Student: What is the target, and where is its site?

Tutor: It is a DUF7673 domain-containing protein from Pseudomonas, possibly just one domain of it. The site is mostly helical, drawing on two stretches far apart in sequence.

Student: Here is the target: MAKGVKPAPLREIDIDDDVLSCLNQLVAAAISGTQSAEPVAAFLMAWHDAERHGGFDFSELPRMQPAARQAAVKLFGWLSENPVTPGDLGLDIIFQAIGTRWAY

And here is the starting minibinder, of 70 residues: MREETEEERRRREERRREAARLVADLLDPEEIAEVMRMLDEEMRIYYQFLKILAGNKEAIKLYLEEFRRQ

In silico complex, binder last:
């Protein structure tokens, strides 16, 4: 009868290569297991589900590596023109994994 | 209608081929077969997320592990 919860259908949004690279870098940084991963994960989780994970504290930006900060700023700017959720981009499952890892 | 147009089928097949290329150098044959099976089940894995995870074997494996928990 019912299958498990299905992932949301992907929106067909053309994402610039620059933004794809930013997302690639931010996900890699968030799962890296280093001390600098925590503020990157918080940035992504605020986009994913701020009600559950809280917002992102901008004073945390200096704790990110320079490439990660630049990627976060570019993604934020892109979102101002393309108001989508991580789920719209097919990122719900990987972001759930990130959120679970950083919940404790 | 629920029927897929020829153009939509072409786009879906093109996405599938590109996904295979993106993971070919990152995953072993068994893992590649798993990803391709998930893509065949149209609602389990999203092509666009593979482009975002490109080059990141750990992210792709973490995704697959979390997907199995769902």
């Amino acid at each position: 009868m019912a299958k498990g919860v299905k992932p949301a259908p992907l929106r067909e949004i053309d994402i610039d290569d620059d933004v794809l690279s930013c997302l690639n870098q931010l996900v890699a940084a968030a799962i890296s297991g280093t001390q600098s991963a925590e503020p990157v994960a918080a940035f992504l989780m605020a986009w994913h589900d701020a009600e559950r994970h809280g917002g992102f504290d901008f004073s945390e930006l200096p704790r990110m590596q320079p490439a990660a900060r630049q990627a976060a700023v570019k993604l934020f700017g892109w979102l101002s023109e393309n108001p989508v959720t991580p789920g719209d981009l097919g990122l719900d499952i990987i972001f759930q994994a990130i959120g679970t890892r950083w919940a404790y | 209608m629920r029927e897929e147009t020829e153009e939509e089928r072409r786009r879906r097949e093109e996405r599938r081929r590109e996904a295979a290329r993106l993971v070919a150098d990152l995953l072993d044959p068994e893992e590649i077969a798993e990803v391709m099976r998930m893509l065949d089940e149209e609602m389990r894995i999203y092509y666009q997320f593979l482009k975002i995870l490109a080059g990141n074997k750990e992210a792709i494996k973490l995704y697959l592990e979390e997907f199995r928990r769902q």

Tutor: No binding has been measured, so every structure and outcome here is a computed prediction. The starting binder has no reliable placement on the target. Each design makes substitutions in the binder, working from the best design so far, and is compared with it.

Student: Would Tyr46→Leu + Gln48→Val bind more weakly or more strongly?

Tutor: More weakly, by prediction. Both positions in helix 3 take aliphatic side chains, but the binder is not reliably placed before or after, so no contacts explain the drop. We keep the start.

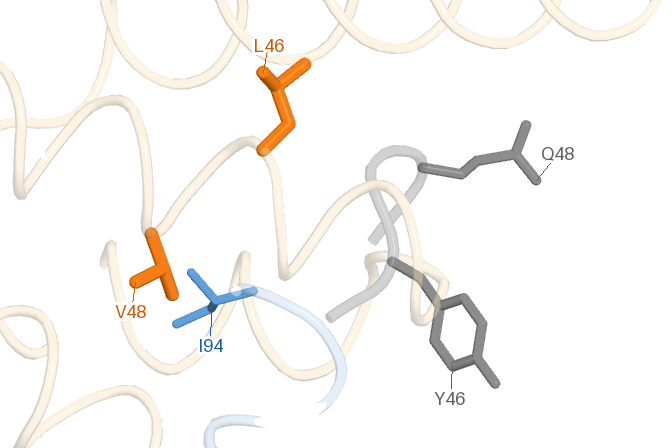
Tyr46→Leu + Gln48→Val near target Ile94, with the old binder laid onto the new pose, old side chains gray, new ones orange and target residues blue. Only one of the repeated predictions is pictured each time, with dashes for its possible hydrogen bonds; a bond that most other predictions lack is treated as absent in the text.

Student: Does binding go down with Tyr63→Met + Glu66→Pro?

Tutor: Yes, predicted binding goes down. Proline may disturb helix 4, since it lacks the backbone NH for a helical hydrogen bond, but neither version docks convincingly. The start stays.

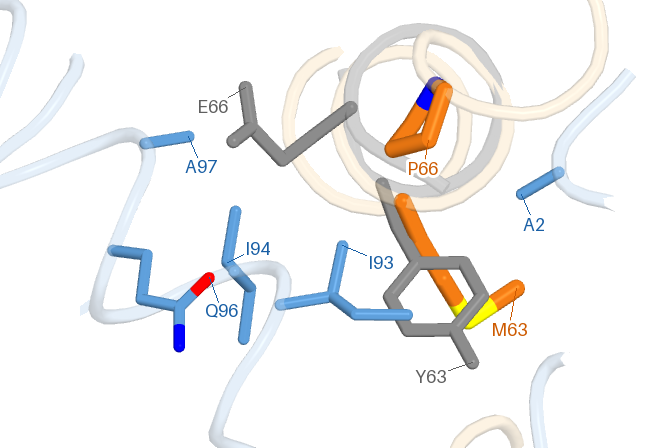
Tyr63→Met + Glu66→Pro with target Ile93, Ile94, Gln96 and Ala97.

Student: Does Glu41→Gln + Leu53→Ala damage the interface?

Tutor: No, predicted binding benefits greatly, and this becomes the best design so far. The binder now has a definite pose. Gln41, in helix 2, makes no consistent target contact, while Ala53, in helix 3, grazes target Asn24. Perhaps leucine is too bulky there, though the two substitutions aren't tested separately.

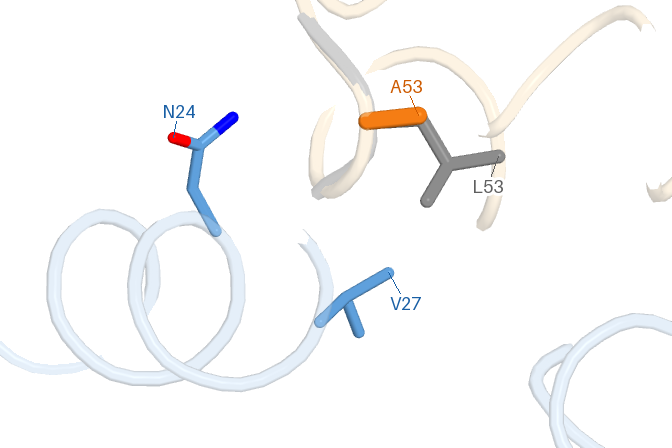
Leu53→Ala with target Asn24 and Val27.

Student: Is Ala54→Ile worth pursuing?

Tutor: No, it is expected to bind worse. This loop residue hydrogen-bonds through its backbone to target Asn24 in both versions, so the contacts don't explain the loss. A branched side chain may suit the loop's shape less well.

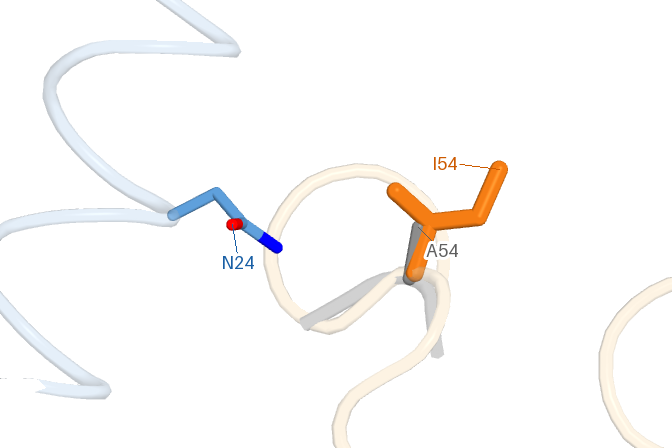
Ala54→Ile with target Asn24.

Student: Tell me whether Glu66→Ala + Gln70→Glu raises binding.

Tutor: It doesn't; it lowers predicted binding sharply, and the pose becomes uncertain. Glu66, in helix 4, lies against target Ile93, Gln96 and Ala97, and alanine probably cannot cover that surface. The terminal Gln70 only brushes target Gln96, but its new charge could also contribute.

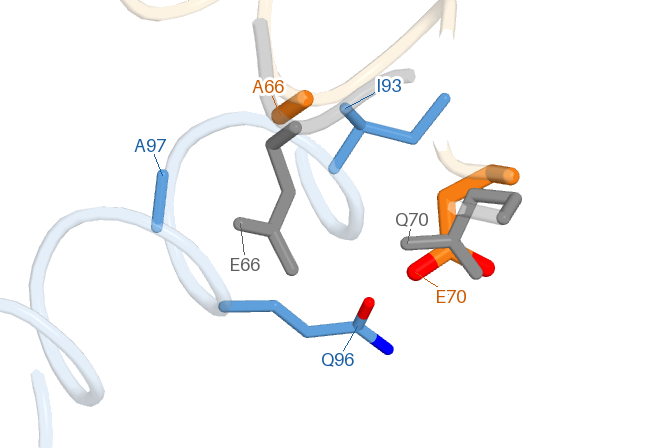
Glu66→Ala + Gln70→Glu with target Ile93, Gln96 and Ala97.

Student: Is binding lost with Ile52→Ser + Ala54→Tyr?

Tutor: Yes, modelled binding declines steeply, leaving no dependable pose. Ile52, in helix 3, nestles against target Leu23 and Leu91, and both it and Ala54 make backbone hydrogen bonds to target Asn24. Small, polar serine would give up that hydrophobic packing, while tyrosine may crowd the loop.

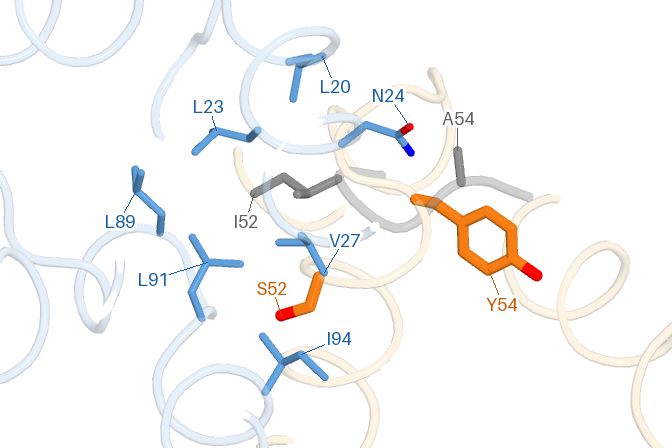
Ile52→Ser + Ala54→Tyr laid onto the earlier pose, with target Leu23, Asn24 and Leu91.

Student: Would Leu62→Arg + Tyr63→Phe be weaker or stronger?

Tutor: Much weaker, the prediction says, with no settled placement. In helix 4, Leu62 contacts target Ile31, Ile94 and Ala97, and Tyr63 rests on target Ile93 and Ile94. A charge on that nonpolar patch is plausibly costly, though this pair can't separate it from the loss of tyrosine's hydroxyl.

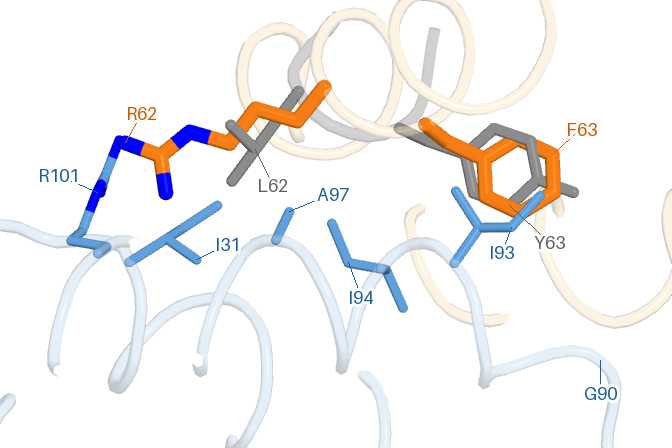
Leu62→Arg + Tyr63→Phe laid onto the earlier pose, with target Ile31, Ile93, Ile94 and Ala97.

Student: After Lys51→Asn, does binding fall?

Tutor: Yes, it is predicted to fall. Both residues just touch target Leu20, so the contacts reveal little. Asparagine is shorter and less comfortable in a helix, which might matter in helix 3.

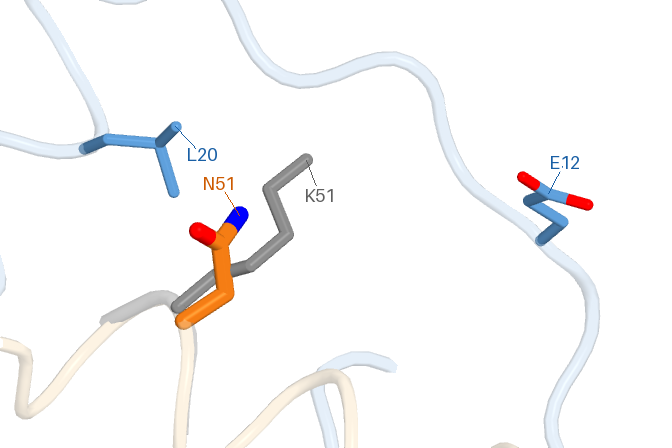
Lys51→Asn with target Glu12 and Leu20.

Student: Can you tell me whether Phe49→Leu + Ala53→Met harms the interface?

Tutor: Yes, computed binding suffers badly, and the binder no longer docks reliably. Phe49, in helix 3, sits against target Ile94, and leucine offers less surface for that. Methionine also restores bulk beside target Asn24. Either could be responsible.

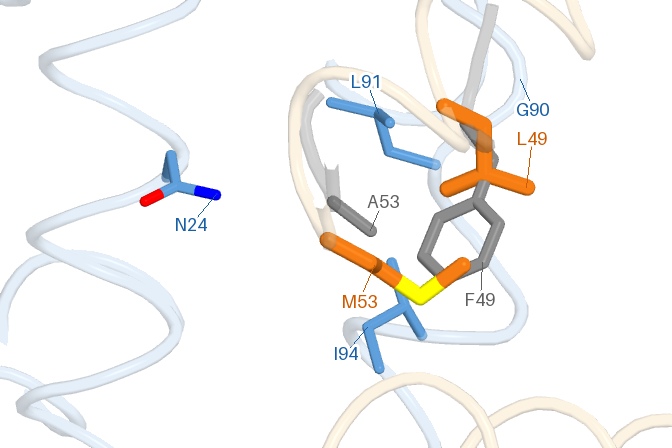
Phe49→Leu + Ala53→Met with target Asn24, Leu91 and Ile94.

Student: Is Phe49→His + Arg69→Leu worth taking further?

Tutor: No, it is predicted to bind far worse, without a trustworthy pose. Histidine keeps a ring but is more polar, probably a poor partner for target Ile94. Arg69, in helix 4, has only a glancing contact with target Thr100, yet its replacement can't be ruled out as a cause.

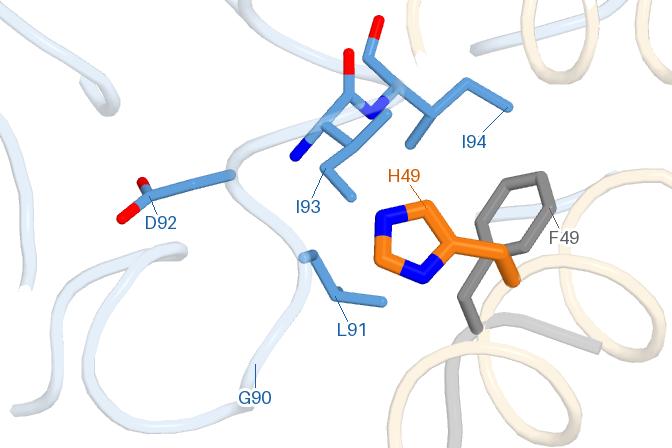
Phe49→His with target Gly90, Leu91 and Ile94.

Student: Does Ile45→Val + Tyr46→Phe raise binding?

Tutor: It does in the prediction, making this the best design so far. In helix 3, valine lies against target Gly90 as isoleucine does, and position 46 has no regular target contact with either ring. Both substitutions trim a side chain, but the contacts don't explain the gain.

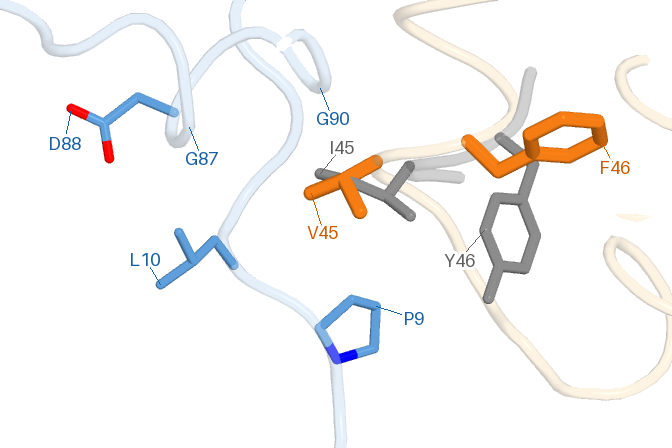
Ile45→Val + Tyr46→Phe with target Asp88 and Gly90.

Student: Do we lose binding with Gln48→Pro?

Tutor: No, predicted binding improves, and we carry the proline forward. Gln48 leans on target Leu89, which proline hardly reaches, while binder Arg11 gains a salt bridge to target Glu12. Proline may reshape helix 3 and shift how the binder sits, though that is an inference.

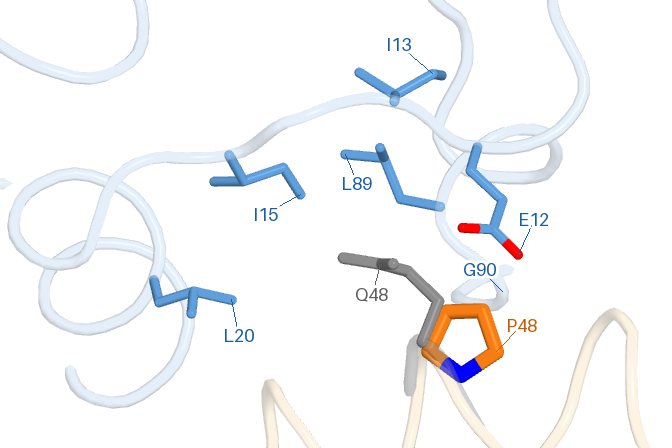
Gln48→Pro with target Glu12, Leu20 and Leu89.

Student: Is Lys51→Arg + Ala53→Gly a weaker binder or a stronger one?

Tutor: A much weaker one, as modelled. Arg51 presses more fully on target Leu20 than lysine does, binder Ile52 now reaches that leucine too, and position 53 still grazes target Asn24. The added contacts don't account for a loss. Glycine may loosen helix 3, but it isn't tested alone.

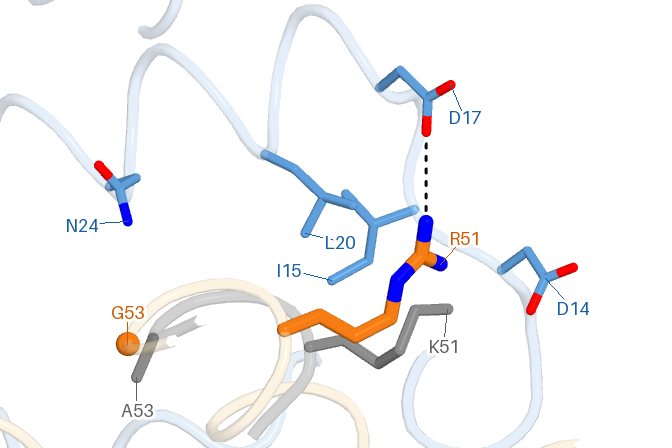
Lys51→Arg + Ala53→Gly with target Leu20 and Asn24.

Student: Does binding drop with Glu42→Arg + Ala54→Gly?

Tutor: No, it is expected to rise, giving a new best design so far. Loop position 42 has no lasting target contact with either charge. Gly54 only brushes target Asn24, and the backbone hydrogen bond passes to binder Ala53. Binder Glu66 also gains a hydrogen bond to target Gln96. A more flexible loop may allow this, although Arg42 could share the credit.

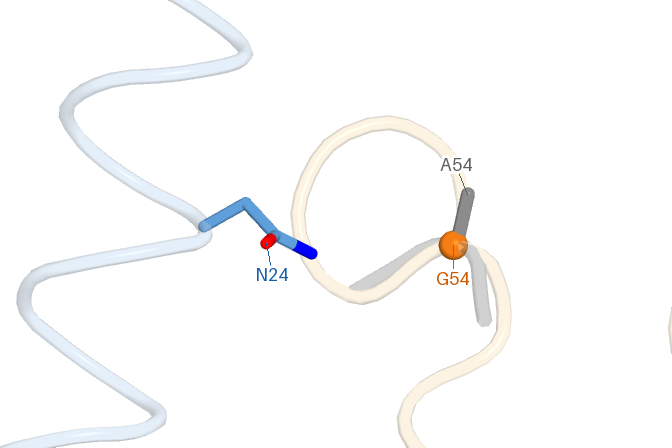
Ala54→Gly with target Asn24.

Student: Does Phe49→Val + Lys51→Phe hurt the interface?

Tutor: Yes, predicted binding suffers heavily, and the placement becomes unreliable. Valine probably covers target Ile94 less well than phenylalanine. Lys51, which by now packs against target Leu20, trades its flexible chain for a rigid ring that may not fit.

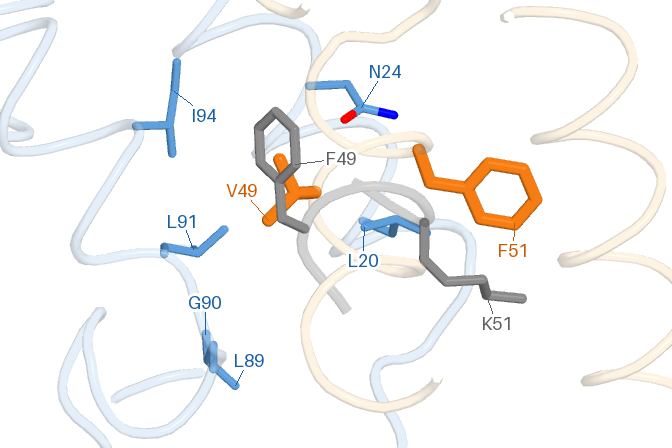
Phe49→Val + Lys51→Phe with target Leu20 and Ile94.

Student: Should we pursue Phe49→Pro?

Tutor: No, its computed binding is far worse. Proline touches target Leu91 as well as Ile94, binder Lys51 gains a backbone hydrogen bond to target Asn24, and binder Gln70 meets target Ile93. But binder Ala53 loses its bond to Asn24, and binder Leu62 comes off Ile94. Losing the aromatic ring, or having consecutive prolines in helix 3, seems to rearrange the interface unfavorably.

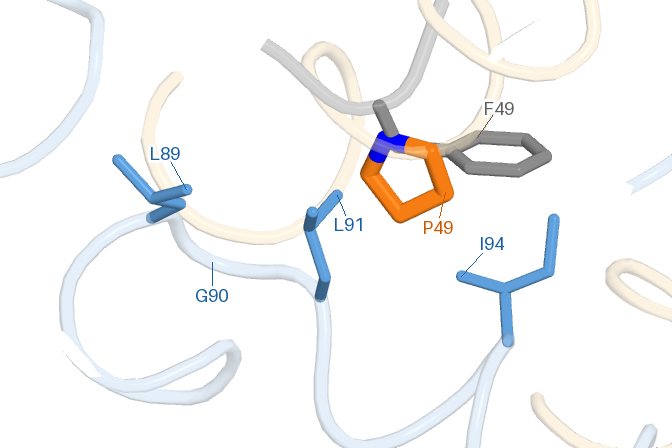
Phe49→Pro with target Leu91 and Ile94.

Student: Say whether Tyr63→Phe on its own raises binding.

Tutor: It doesn't; predicted binding is much lower. The ring still rests on target Ile93 and Ile94. Binder Ile52 gains contact with target Leu20, and binder Glu58 forms a salt bridge to target Arg101, but binder Glu66 loses its hydrogen bond to target Gln96. The hydroxyl appears to matter, although the contacts show no direct partner for it.

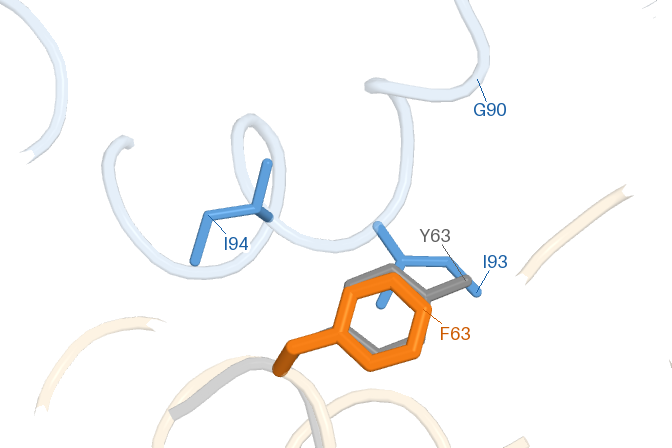
Tyr63→Phe with target Gly90, Ile93 and Ile94.

Student: Is binding lost with Leu62→Gln?

Tutor: Yes, it declines sharply in the model, with no convincing pose. Glutamine is near leucine in size but polar, and this substitution comes alone. That suggests target Ile31, Ile94 and Ala97 need a hydrophobic partner.

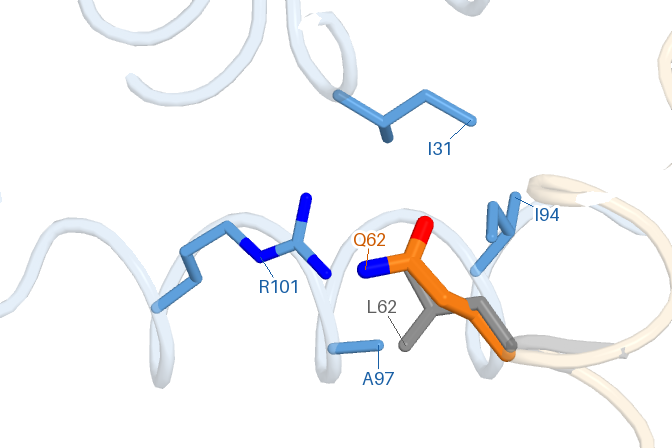
Leu62→Gln laid onto the earlier pose, with target Ile31, Ile94 and Ala97.

Student: Would Leu62→Lys + Phe67→Glu bind more weakly or more strongly?

Tutor: Far more weakly, by prediction, and again the pose is uncertain. Leu62 covers its nonpolar patch and Phe67, also in helix 4, rests on target Ile93. Both become charged, which probably makes them costly to bury. Since glutamine at 62 is already so damaging, we can't tell what Glu67 adds.

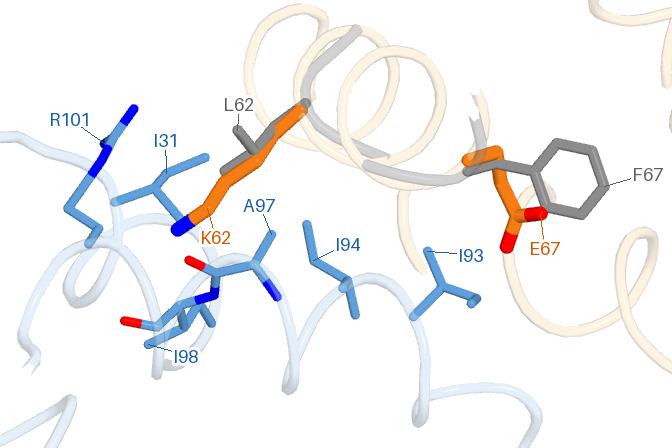
Leu62→Lys + Phe67→Glu laid onto the earlier pose, with target Ile31, Ile93, Ile94 and Ala97.

Student: Which design is best overall?

Tutor: The one carrying Glu41→Gln + Glu42→Arg + Ile45→Val + Tyr46→Phe + Gln48→Pro + Leu53→Ala + Ala54→Gly. It is predicted to bind far better than the start, with a confidently modelled interface.

Its sequence is: MREETEEERRRREERRREAARLVADLLDPEEIAEVMRMLDQRMRVFYPFLKIAGGNKEAIKLYLEEFRRQ

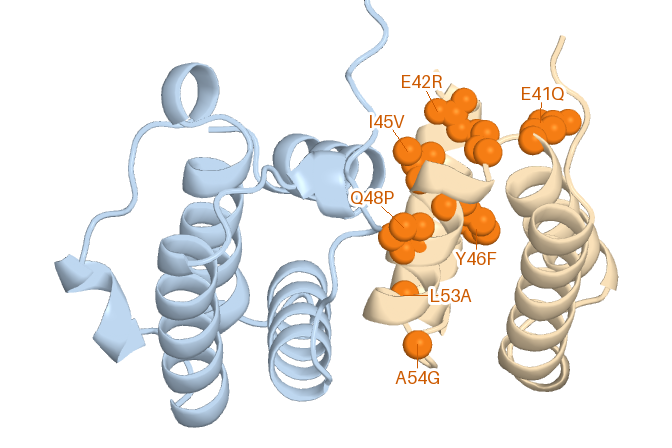
The whole final complex, with the target pale blue, the binder pale orange and side chains that differ from the start as orange spheres.

Student: So what does this target want from a binder?

Tutor: The predictions favor hydrophobic packing from helices 3 and 4. Binder Phe49, Leu62 and Tyr63 converge on target Ile94, with Leu62 also covering Ile31 and Ala97. Binder Ile52 meets target Leu23 and Leu91, while binder Tyr63 and Phe67 cover target Ile93. Single substitutions support phenylalanine over proline at 49, leucine at 62 and tyrosine at 63; the evidence for Ile52 and Phe67 comes only from pairs.

Polar residues complete the interface. The backbones of binder Ile52 and Ala53 hydrogen-bond to target Asn24, where the predictions favor alanine at 53 and a small residue at 54. Binder Glu66 and Gln70 hydrogen-bond to target Gln96, binder Lys51 lies against target Leu20, and Arg15 in the binder's first helix forms a salt bridge with target Glu12. Proline is favored at 48.

Avoid polar or charged side chains at 62, smaller ones at 49, bulk at 53 or 54, and removing the hydroxyl at 63. Extra contacts alone are no guide, since several designs gain them and are still predicted to bind much worse.